Interviewer: The target is the flagellar protein FliL from Acidithiobacillus caldus: MQKKYWLIAGTIAALGAAGAGWILERQSVPPSQSSAIHLRHTAILALPETTVAVPQPGGNSTFLVLGLSAKVTTLHALPKTWMAKHDAQIRAEILSTLLNMKDLGDVEKSSALRTQVRMFVAKKISHAISTNPRLVKVHVYITKLILQ

The starting design is a 66-residue minibinder: MFDLIREFLRRKGLSESEIDTIIEALKNQPDFEKISEILKEKLSPQEWEELLEKIYEEVLDYFMAQ

In silico complex, binder last:
Amino acid sequence: MQKKYWLIAGTIAALGAAGAGWILERQSVPPSQSSAIHLRHTAILALPETTVAVPQPGGNSTFLVLGLSAKVTTLHALPKTWMAKHDAQIRAEILSTLLNMKDLGDVEKSSALRTQVRMFVAKKISHAISTNPRLVKVHVYITKLILQ
Amino acid sequence: MFDLIREFLRRKGLSESEIDTIIEALKNQPDFEKISEILKEKLSPQEWEELLEKIYEEVLDYFMAQ
Repeated sequence: MQKKYWLIAGTIAALGAAGAGWILERQSVPPSQSSAIHLRHTAILALPETTVAVPQPGGNSTFLVLGLSAKVTTLHALPKTWMAKHDAQIRAEILSTLLNMKDLGDVEKSSALRTQVRMFVAKKISHAISTNPRLVKVHVYITKLILQ
Repeated sequence: MFDLIREFLRRKGLSESEIDTIIEALKNQPDFEKISEILKEKLSPQEWEELLEKIYEEVLDYFMAQ
């Protein structure tokens, strides 16, 4: 008589505790999805081309045409529309960066000036991405450099 | 931190005081023209290019950590 109650109680406890918790937890969170949270995402951003006037001695102006791209690594993928949404902001920030630099007339000859351009633009891009997705790395490349 | 820049400059024989001066110039308002004038006579063109890449990496990391 008392053996029936023990079998019923034991069966319910075993099925409820062992089956639902362990199976659902393992099936609902596969390791590959958890690993995807730690994956790094890389995007190549074609930045807006910028043209600035560079003063020359004697009152003449030379024009710098600067093409840039950025390799951006993040913890979460950038939206496909990110560059389109930020185009005007990035264009203005690149222009502001260049207008505040001195001696841009030497940019073809000076690797220090080229590094300075890359680094300051990378800083502006890092600020533009700053909140989400989590930024890991920015590498800016000069893709076009014309002084005319 | 700036560990790569510090080690590079130590190998070139700069004192810790000289290295600290350069690192502070990179932090506050990086003046690559001033820094290049200090270092060009001490570095070959190849060594200068190596240093510039270390500067890009470590100074940018510093800016992003601000």

Where do they meet?

Designer: On the target's helical stretch from S111 to S126, along with loop residue L135 and the strand from V136 to V140. The binder presents mainly its fourth helix, helped by P30 and F32. Every structure and binding outcome here comes from computation, not measurement. Each mutant is built on the best design so far, the incumbent, and compared with it.

Interviewer: Take Y56F with F63L, both in binder helix 4. Y56 lies against the target's R118, M119, A122 and H139 and hydrogen-bonds to the backbone of V138 and V140. F63 rests on target K123. Does the pair favour binding or disfavour it?

Designer: It strongly disfavours predicted binding, leaving no reliable pose. Phenylalanine lacks the hydroxyl that can bond to the target's strand, a plausible cause, though F63L may contribute.

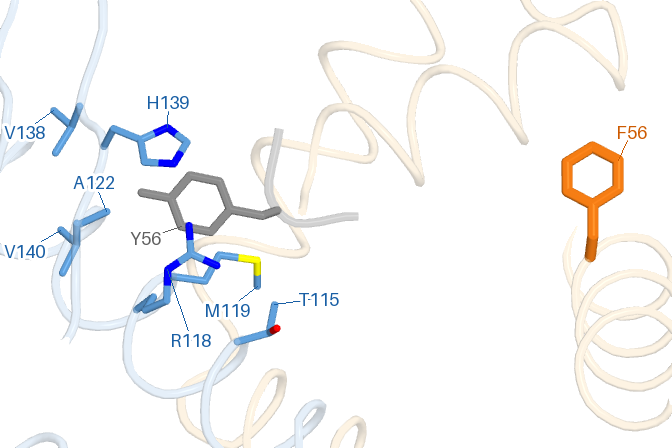
Y56F overlaid on the earlier pose near target R118, M119, V138 and V140, with the old side chain gray, the new one orange and target residues blue. Each close-up shows one of several predicted models, with close polar atoms joined by dashes; the description keeps to bonds found in a majority of the models.

Interviewer: Binder I55, in the same helix, only grazes target M119. Where does I55L stand relative to the incumbent?

Designer: Far behind in predicted binding, with no dependable placement. So light a contact doesn't explain that; perhaps isoleucine's branching matters to the binder's own packing.

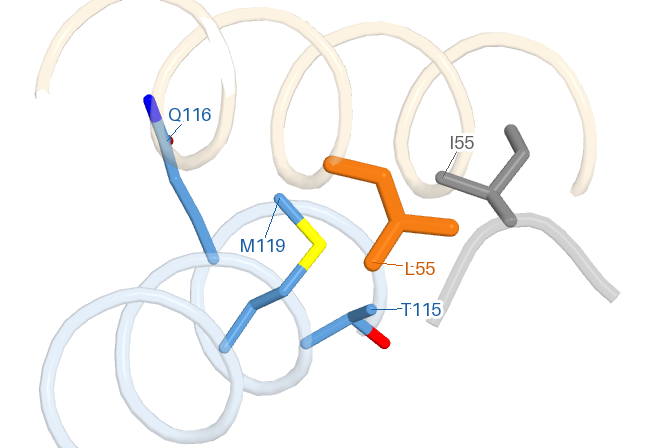
I55L overlaid on the earlier pose, with target T115, Q116 and M119.

Interviewer: Binder E49, also in helix 4, hydrogen-bonds to target S111. Is E49L affinity-enhancing, affinity-reducing or neutral?

Designer: Severely affinity-reducing, by prediction. No convincing complex emerges. Leucine's side chain cannot accept a hydrogen bond, so this end of the helix probably loses an anchor.

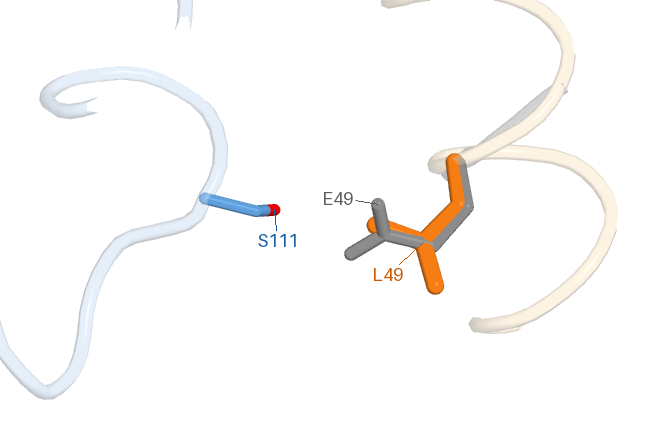
E49L overlaid on the earlier pose beside target S111.

Interviewer: Does E49Q, at that same partner of S111, compromise binding?

Designer: Yes, predicted binding is weaker. Q49 keeps the hydrogen bond, but binder L52 loses contact with target T115. The negative charge may matter, since a carboxylate generally accepts hydrogen bonds more strongly than an amide.

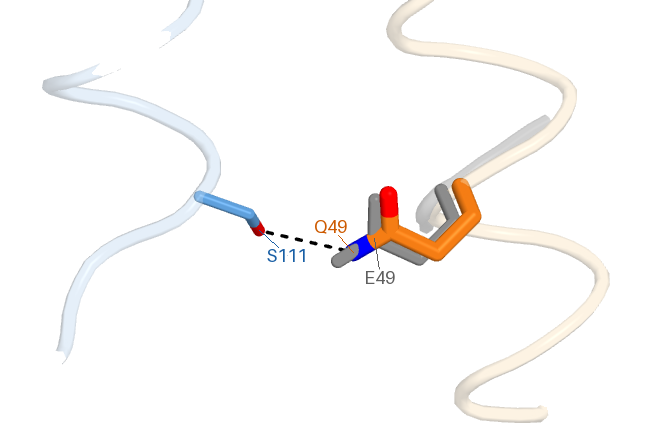
E49Q beside target S111.

Interviewer: Near the far end of helix 4, binder M64 sits against target S126 and L135. Does M64N favour binding?

Designer: It heavily disfavours it in the model, and the pose becomes uncertain. Asparagine is short and polar, presumably a poor cover for the greasy L135.

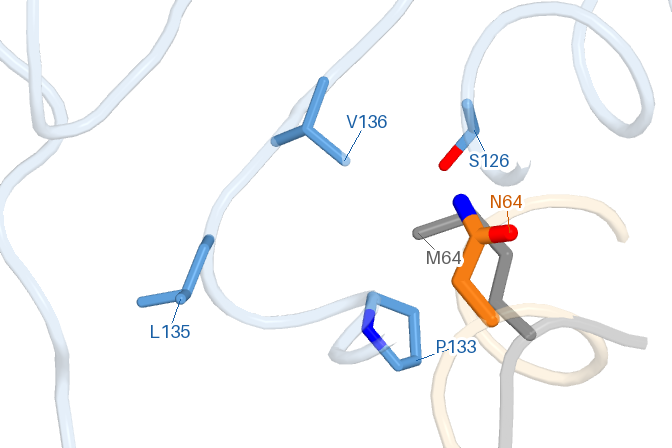
M64N with target S126, P133, L135 and V136.

Interviewer: Now L51A with L60M, in helix 4. Binder L51 has no lasting target contact, while L60 meets target A122 and K123. Where does this mutant stand?

Designer: Behind the incumbent in computed binding. A51 stays off the target, and M60 adds M119 to its contacts. Binder Y56 gains T115 but loses its V138 bond, L52 leaves T115, and M64 trades S126 for K137. This mutant alone can't show which change is responsible.

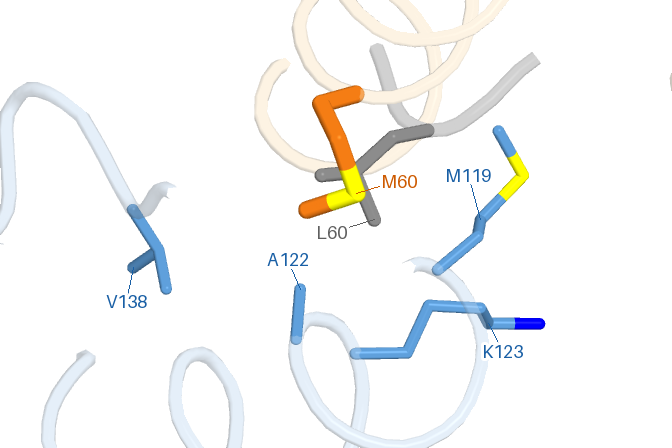
L60M with target M119, A122, K123 and V138.

Interviewer: Binder W48, in helix 4, just brushes target S111 and A112. How would you classify W48T?

Designer: As sharply affinity-reducing in the prediction, with no trustworthy pose. Those faint contacts hardly account for it. The large ring may brace the binder's fold in a way threonine cannot.

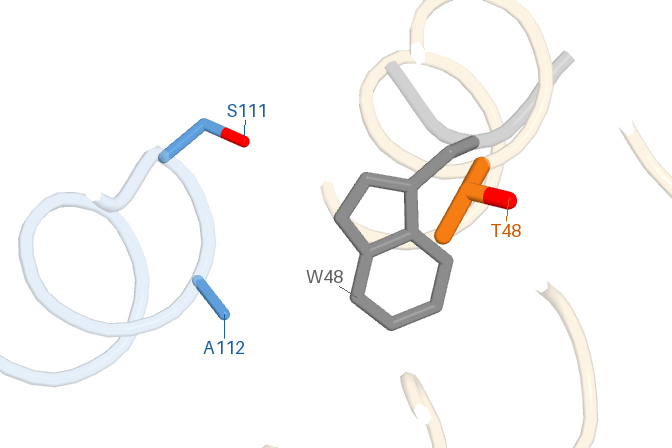
W48T overlaid on the earlier pose, with target S111 and A112.

Interviewer: Y56H with M64H replaces the binder's link to the target's V138 and V140 backbone and its contact with S126 and L135. Does that compromise binding?

Designer: Yes, the predicted loss is large, and the binder finds no settled position. Histidine probably falls short of tyrosine's reach and is more polar than methionine. Either could be costly.

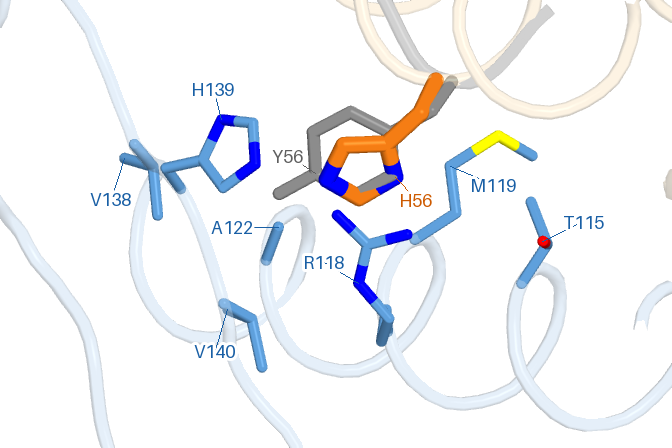
Y56H overlaid on the earlier pose, with target R118, M119, V138 and V140.

Interviewer: What about E49A with E57L? Binder E49 bonds to target S111, and E57, further along helix 4, skims K137 and H139. Favourable or unfavourable?

Designer: Very unfavourable for modelled binding, without a credible pose. Alanine gives up the serine bond, and leucine puts a greasy group near polar target residues. Their effects can't be separated here.

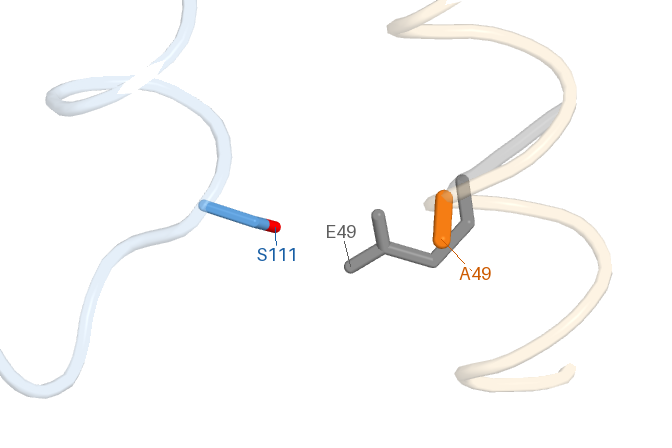
E49A beside target S111.

Interviewer: Take L60M alone, where the binder's leucine touches target A122 and K123. Where does it stand?

Designer: Far ahead in predicted binding, and it becomes the incumbent. M60 keeps both contacts and reaches M119. Binder E57 gains a salt bridge to K137 and a hydrogen bond to H139, although the P30 contact with F120, L52 with T115 and M64 with S126 all lapse. Flexible methionine may let the helix settle toward the strand. This also implicates L51A in the earlier pair, perhaps through weaker packing inside the binder.

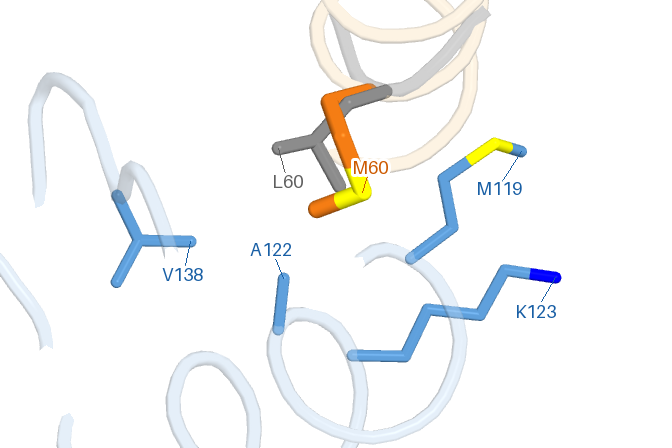
L60M with target M119, A122, K123 and V138, the old binder overlaid on the new pose.

Interviewer: On that background, classify D20E with F63Q. Binder D20, in helix 2, makes no regular target contact, and F63 leans on target K123.

Designer: Affinity-enhancing, the prediction says, so both changes join L60M in the incumbent. E20 stays off the target, Q63 only grazes K123, and M60 loses its contact with that lysine. Glutamate generally suits helices better than aspartate, and glutamine may suit an exposed edge, but the contacts don't explain the gain and neither change is isolated.

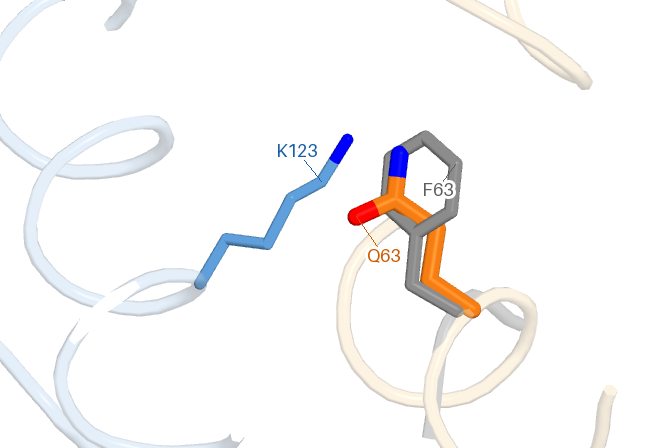
F63Q beside target K123.

Interviewer: Binder E49 still bonds to target S111, and M64 now lies against L135 and V136. Does E49D with M64L compromise binding?

Designer: No, it roughly matches the incumbent's predicted binding and isn't carried forward. D49 keeps the bond, L64 lightly touches S126, L135, V136 and K137, and binder Y56 loses A122. Preserving an acid at one position and a hydrophobe at the other seems sufficient.

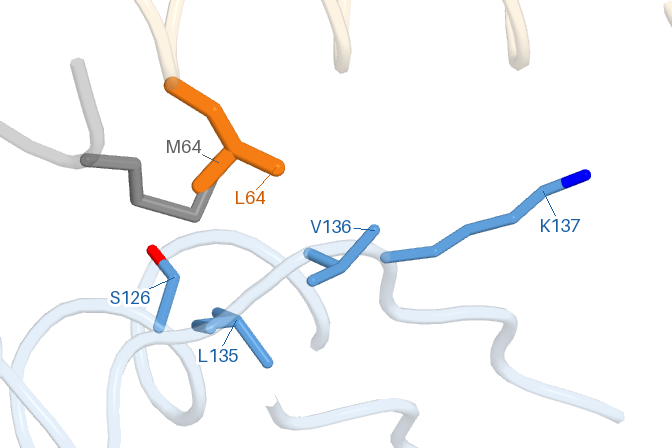
M64L with target S126, L135, V136 and K137.

Interviewer: Binder F32, in helix 3, nestles against target A112, Q116 and M119, while Q63 skirts K123. Does F32Y with Q63D favour binding?

Designer: It greatly disfavours computed binding, and the pose moves. Y32 loses M119. D63 forms a salt bridge with K123, which binder M60 and M64 also touch, and Y56 trades A122 for T115. Meanwhile E57 loses its bonds to K137 and H139. The added hydroxyl may fit badly, or the new bridge may draw the helix away from the strand.

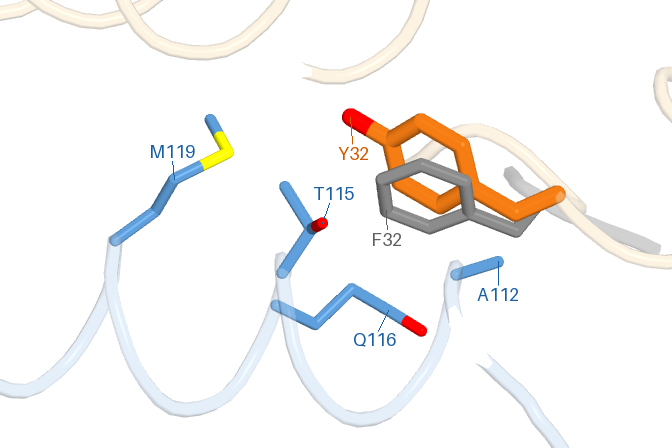
F32Y with target A112, T115, Q116 and M119.

Interviewer: Binder L4, in helix 1, has no persistent target contact, and loop residue Q29 brushes target F120. Where does L4E with Q29F stand?

Designer: Behind the incumbent, as modelled. F29 does settle against F120, while E4 stays off the target, so the contacts don't explain the decline. Possibly a charge in place of leucine unsettles the binder's core.

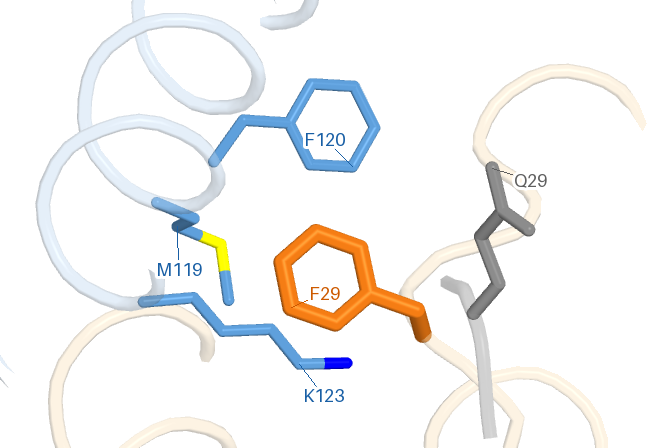
Q29F with target M119, F120 and K123, the old binder overlaid on the new pose.

Interviewer: Binder Y56 still lies among target R118, M119, A122 and H139, bonded to the strand backbone. How do you classify Y56D?

Designer: Strongly affinity-reducing, by computation, with no well-defined complex. Aspartate has neither the ring to fill that space nor a hydroxyl to reach the backbone, and tyrosine probably serves both purposes.

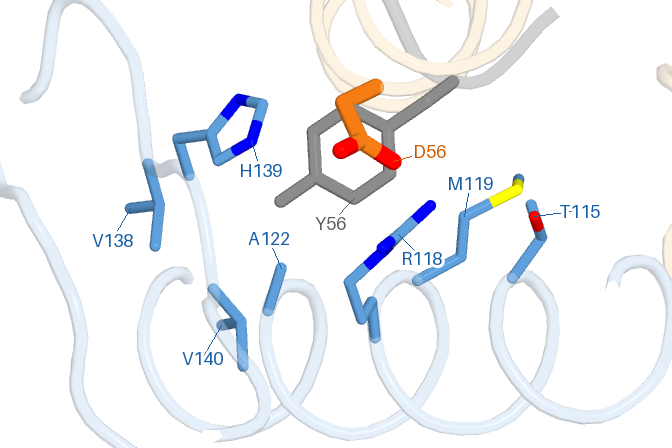
Y56D with target R118, M119, A122, V138, H139 and V140.

Interviewer: Does M64L alone, at the binder's contact with target L135 and V136, compromise binding?

Designer: No, predicted binding is about level, and the incumbent stays. L64 again makes light contact from S126 across to L135, V136 and K137. Hydrophobic character seems to matter more than exact shape here, and the match suggests E49D was close to neutral too.

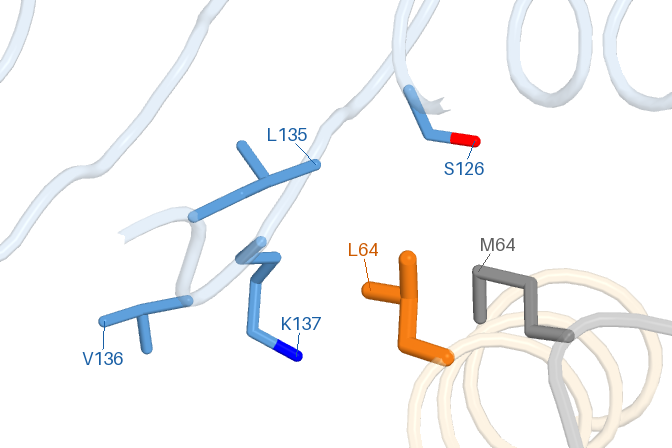
M64L with target S126, L135, V136 and K137.

Interviewer: Binder F32 covers target A112, Q116 and M119, and L52, in helix 4, meets S111 and A112. Does F32L with L52K favour binding?

Designer: It disfavours expected binding by a wide margin, leaving the placement in doubt. A smaller side chain and a new charge may both spoil the close packing around A112, though their shares are unknown.

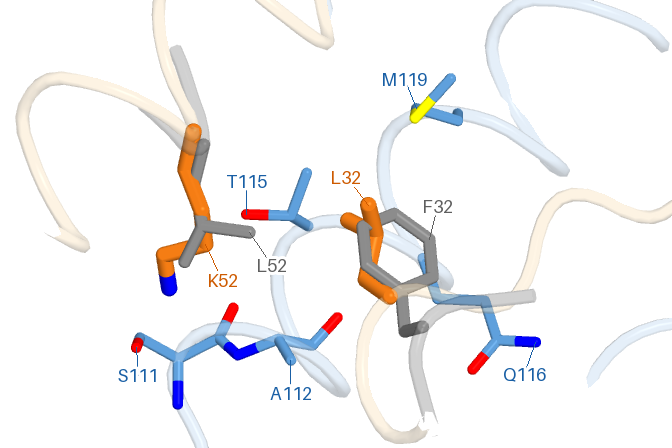
F32L and L52K overlaid on the earlier pose, with target S111, A112, Q116 and M119.

Interviewer: Binder E49 bonds to target S111, and I55 now rests against M119. Where does E49S with I55V stand?

Designer: Far behind in predicted binding, with a displaced pose. S49 merely grazes S111 and V55 scarcely reaches M119. Binder M64 gains K137, while Y56 loses A122. Both replacements are shorter and plausibly fall short of their partners.

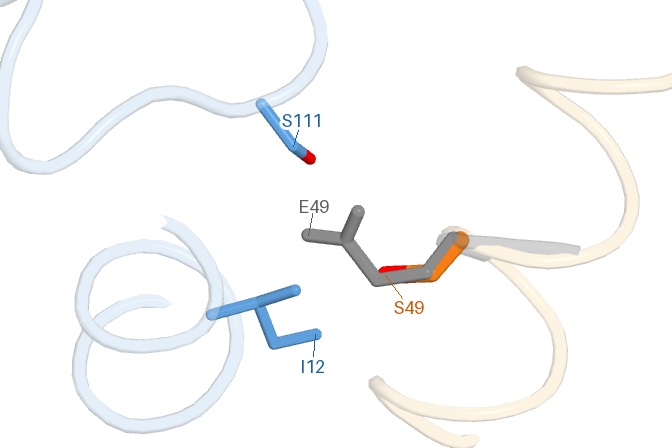
E49S with the target's I12 and S111, the old binder overlaid on the new pose.

Interviewer: Binder L52 touches target S111 and A112, and E57 pairs with K137 and bonds to H139. Classify L52S with E57Q.

Designer: Heavily affinity-reducing in the model, and no firm pose results. Serine removes hydrophobic bulk and glutamine cannot make a salt bridge, so either or both may be responsible.

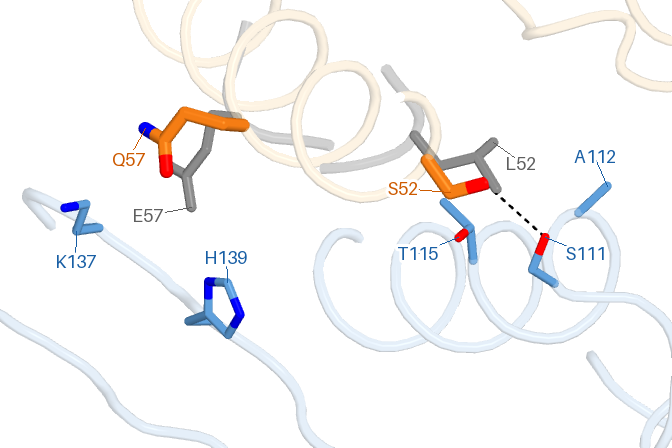
L52S and E57Q with target S111, A112, K137 and H139.

Interviewer: Which design comes out best overall?

Designer: The one carrying D20E, L60M and F63Q. Its predicted binding is far better than the start's, and its interface is confidently modelled: MFDLIREFLRRKGLSESEIETIIEALKNQPDFEKISEILKEKLSPQEWEELLEKIYEEVMDYQMAQ

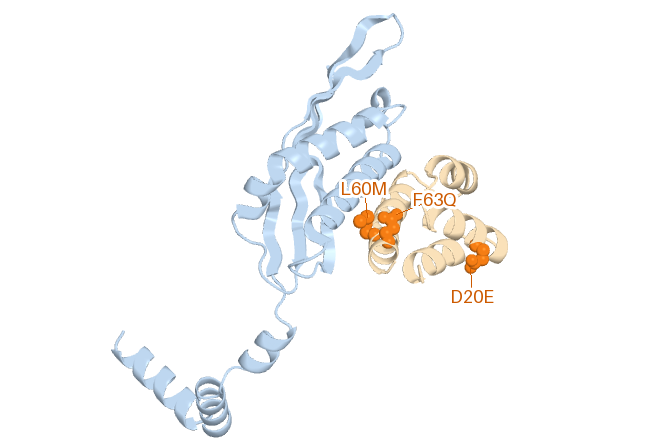
The final complex, with the target pale blue, the binder pale orange and side chains that differ from the start as orange spheres.

Interviewer: What does this target want from a binder?

Designer: The predictions favour tyrosine at binder position 56, its ring against the target's helix and its hydroxyl apparently bonding to the V138 and V140 backbone. They favour hydrophobic cover for target M119 from F32, I55, V59 and M60, with L60M the only gain traced to a single change. Binder L52 covers A112, and methionine or leucine at 64 suits the L135 patch.

Acids surround that centre: glutamate or aspartate at binder 49 for target S111, E53 for R118, and E57 and D61 for K137. E53, V59 and D61 are never varied, so their roles rest on modelled contacts alone.

The predictions argue against neutralising position 49, replacing Y56 or making 64 polar. They also caution against altering W48, L51 or I55, which may support the binder's fold. An added contact with target F120 or K123 is no guarantee of better predicted binding.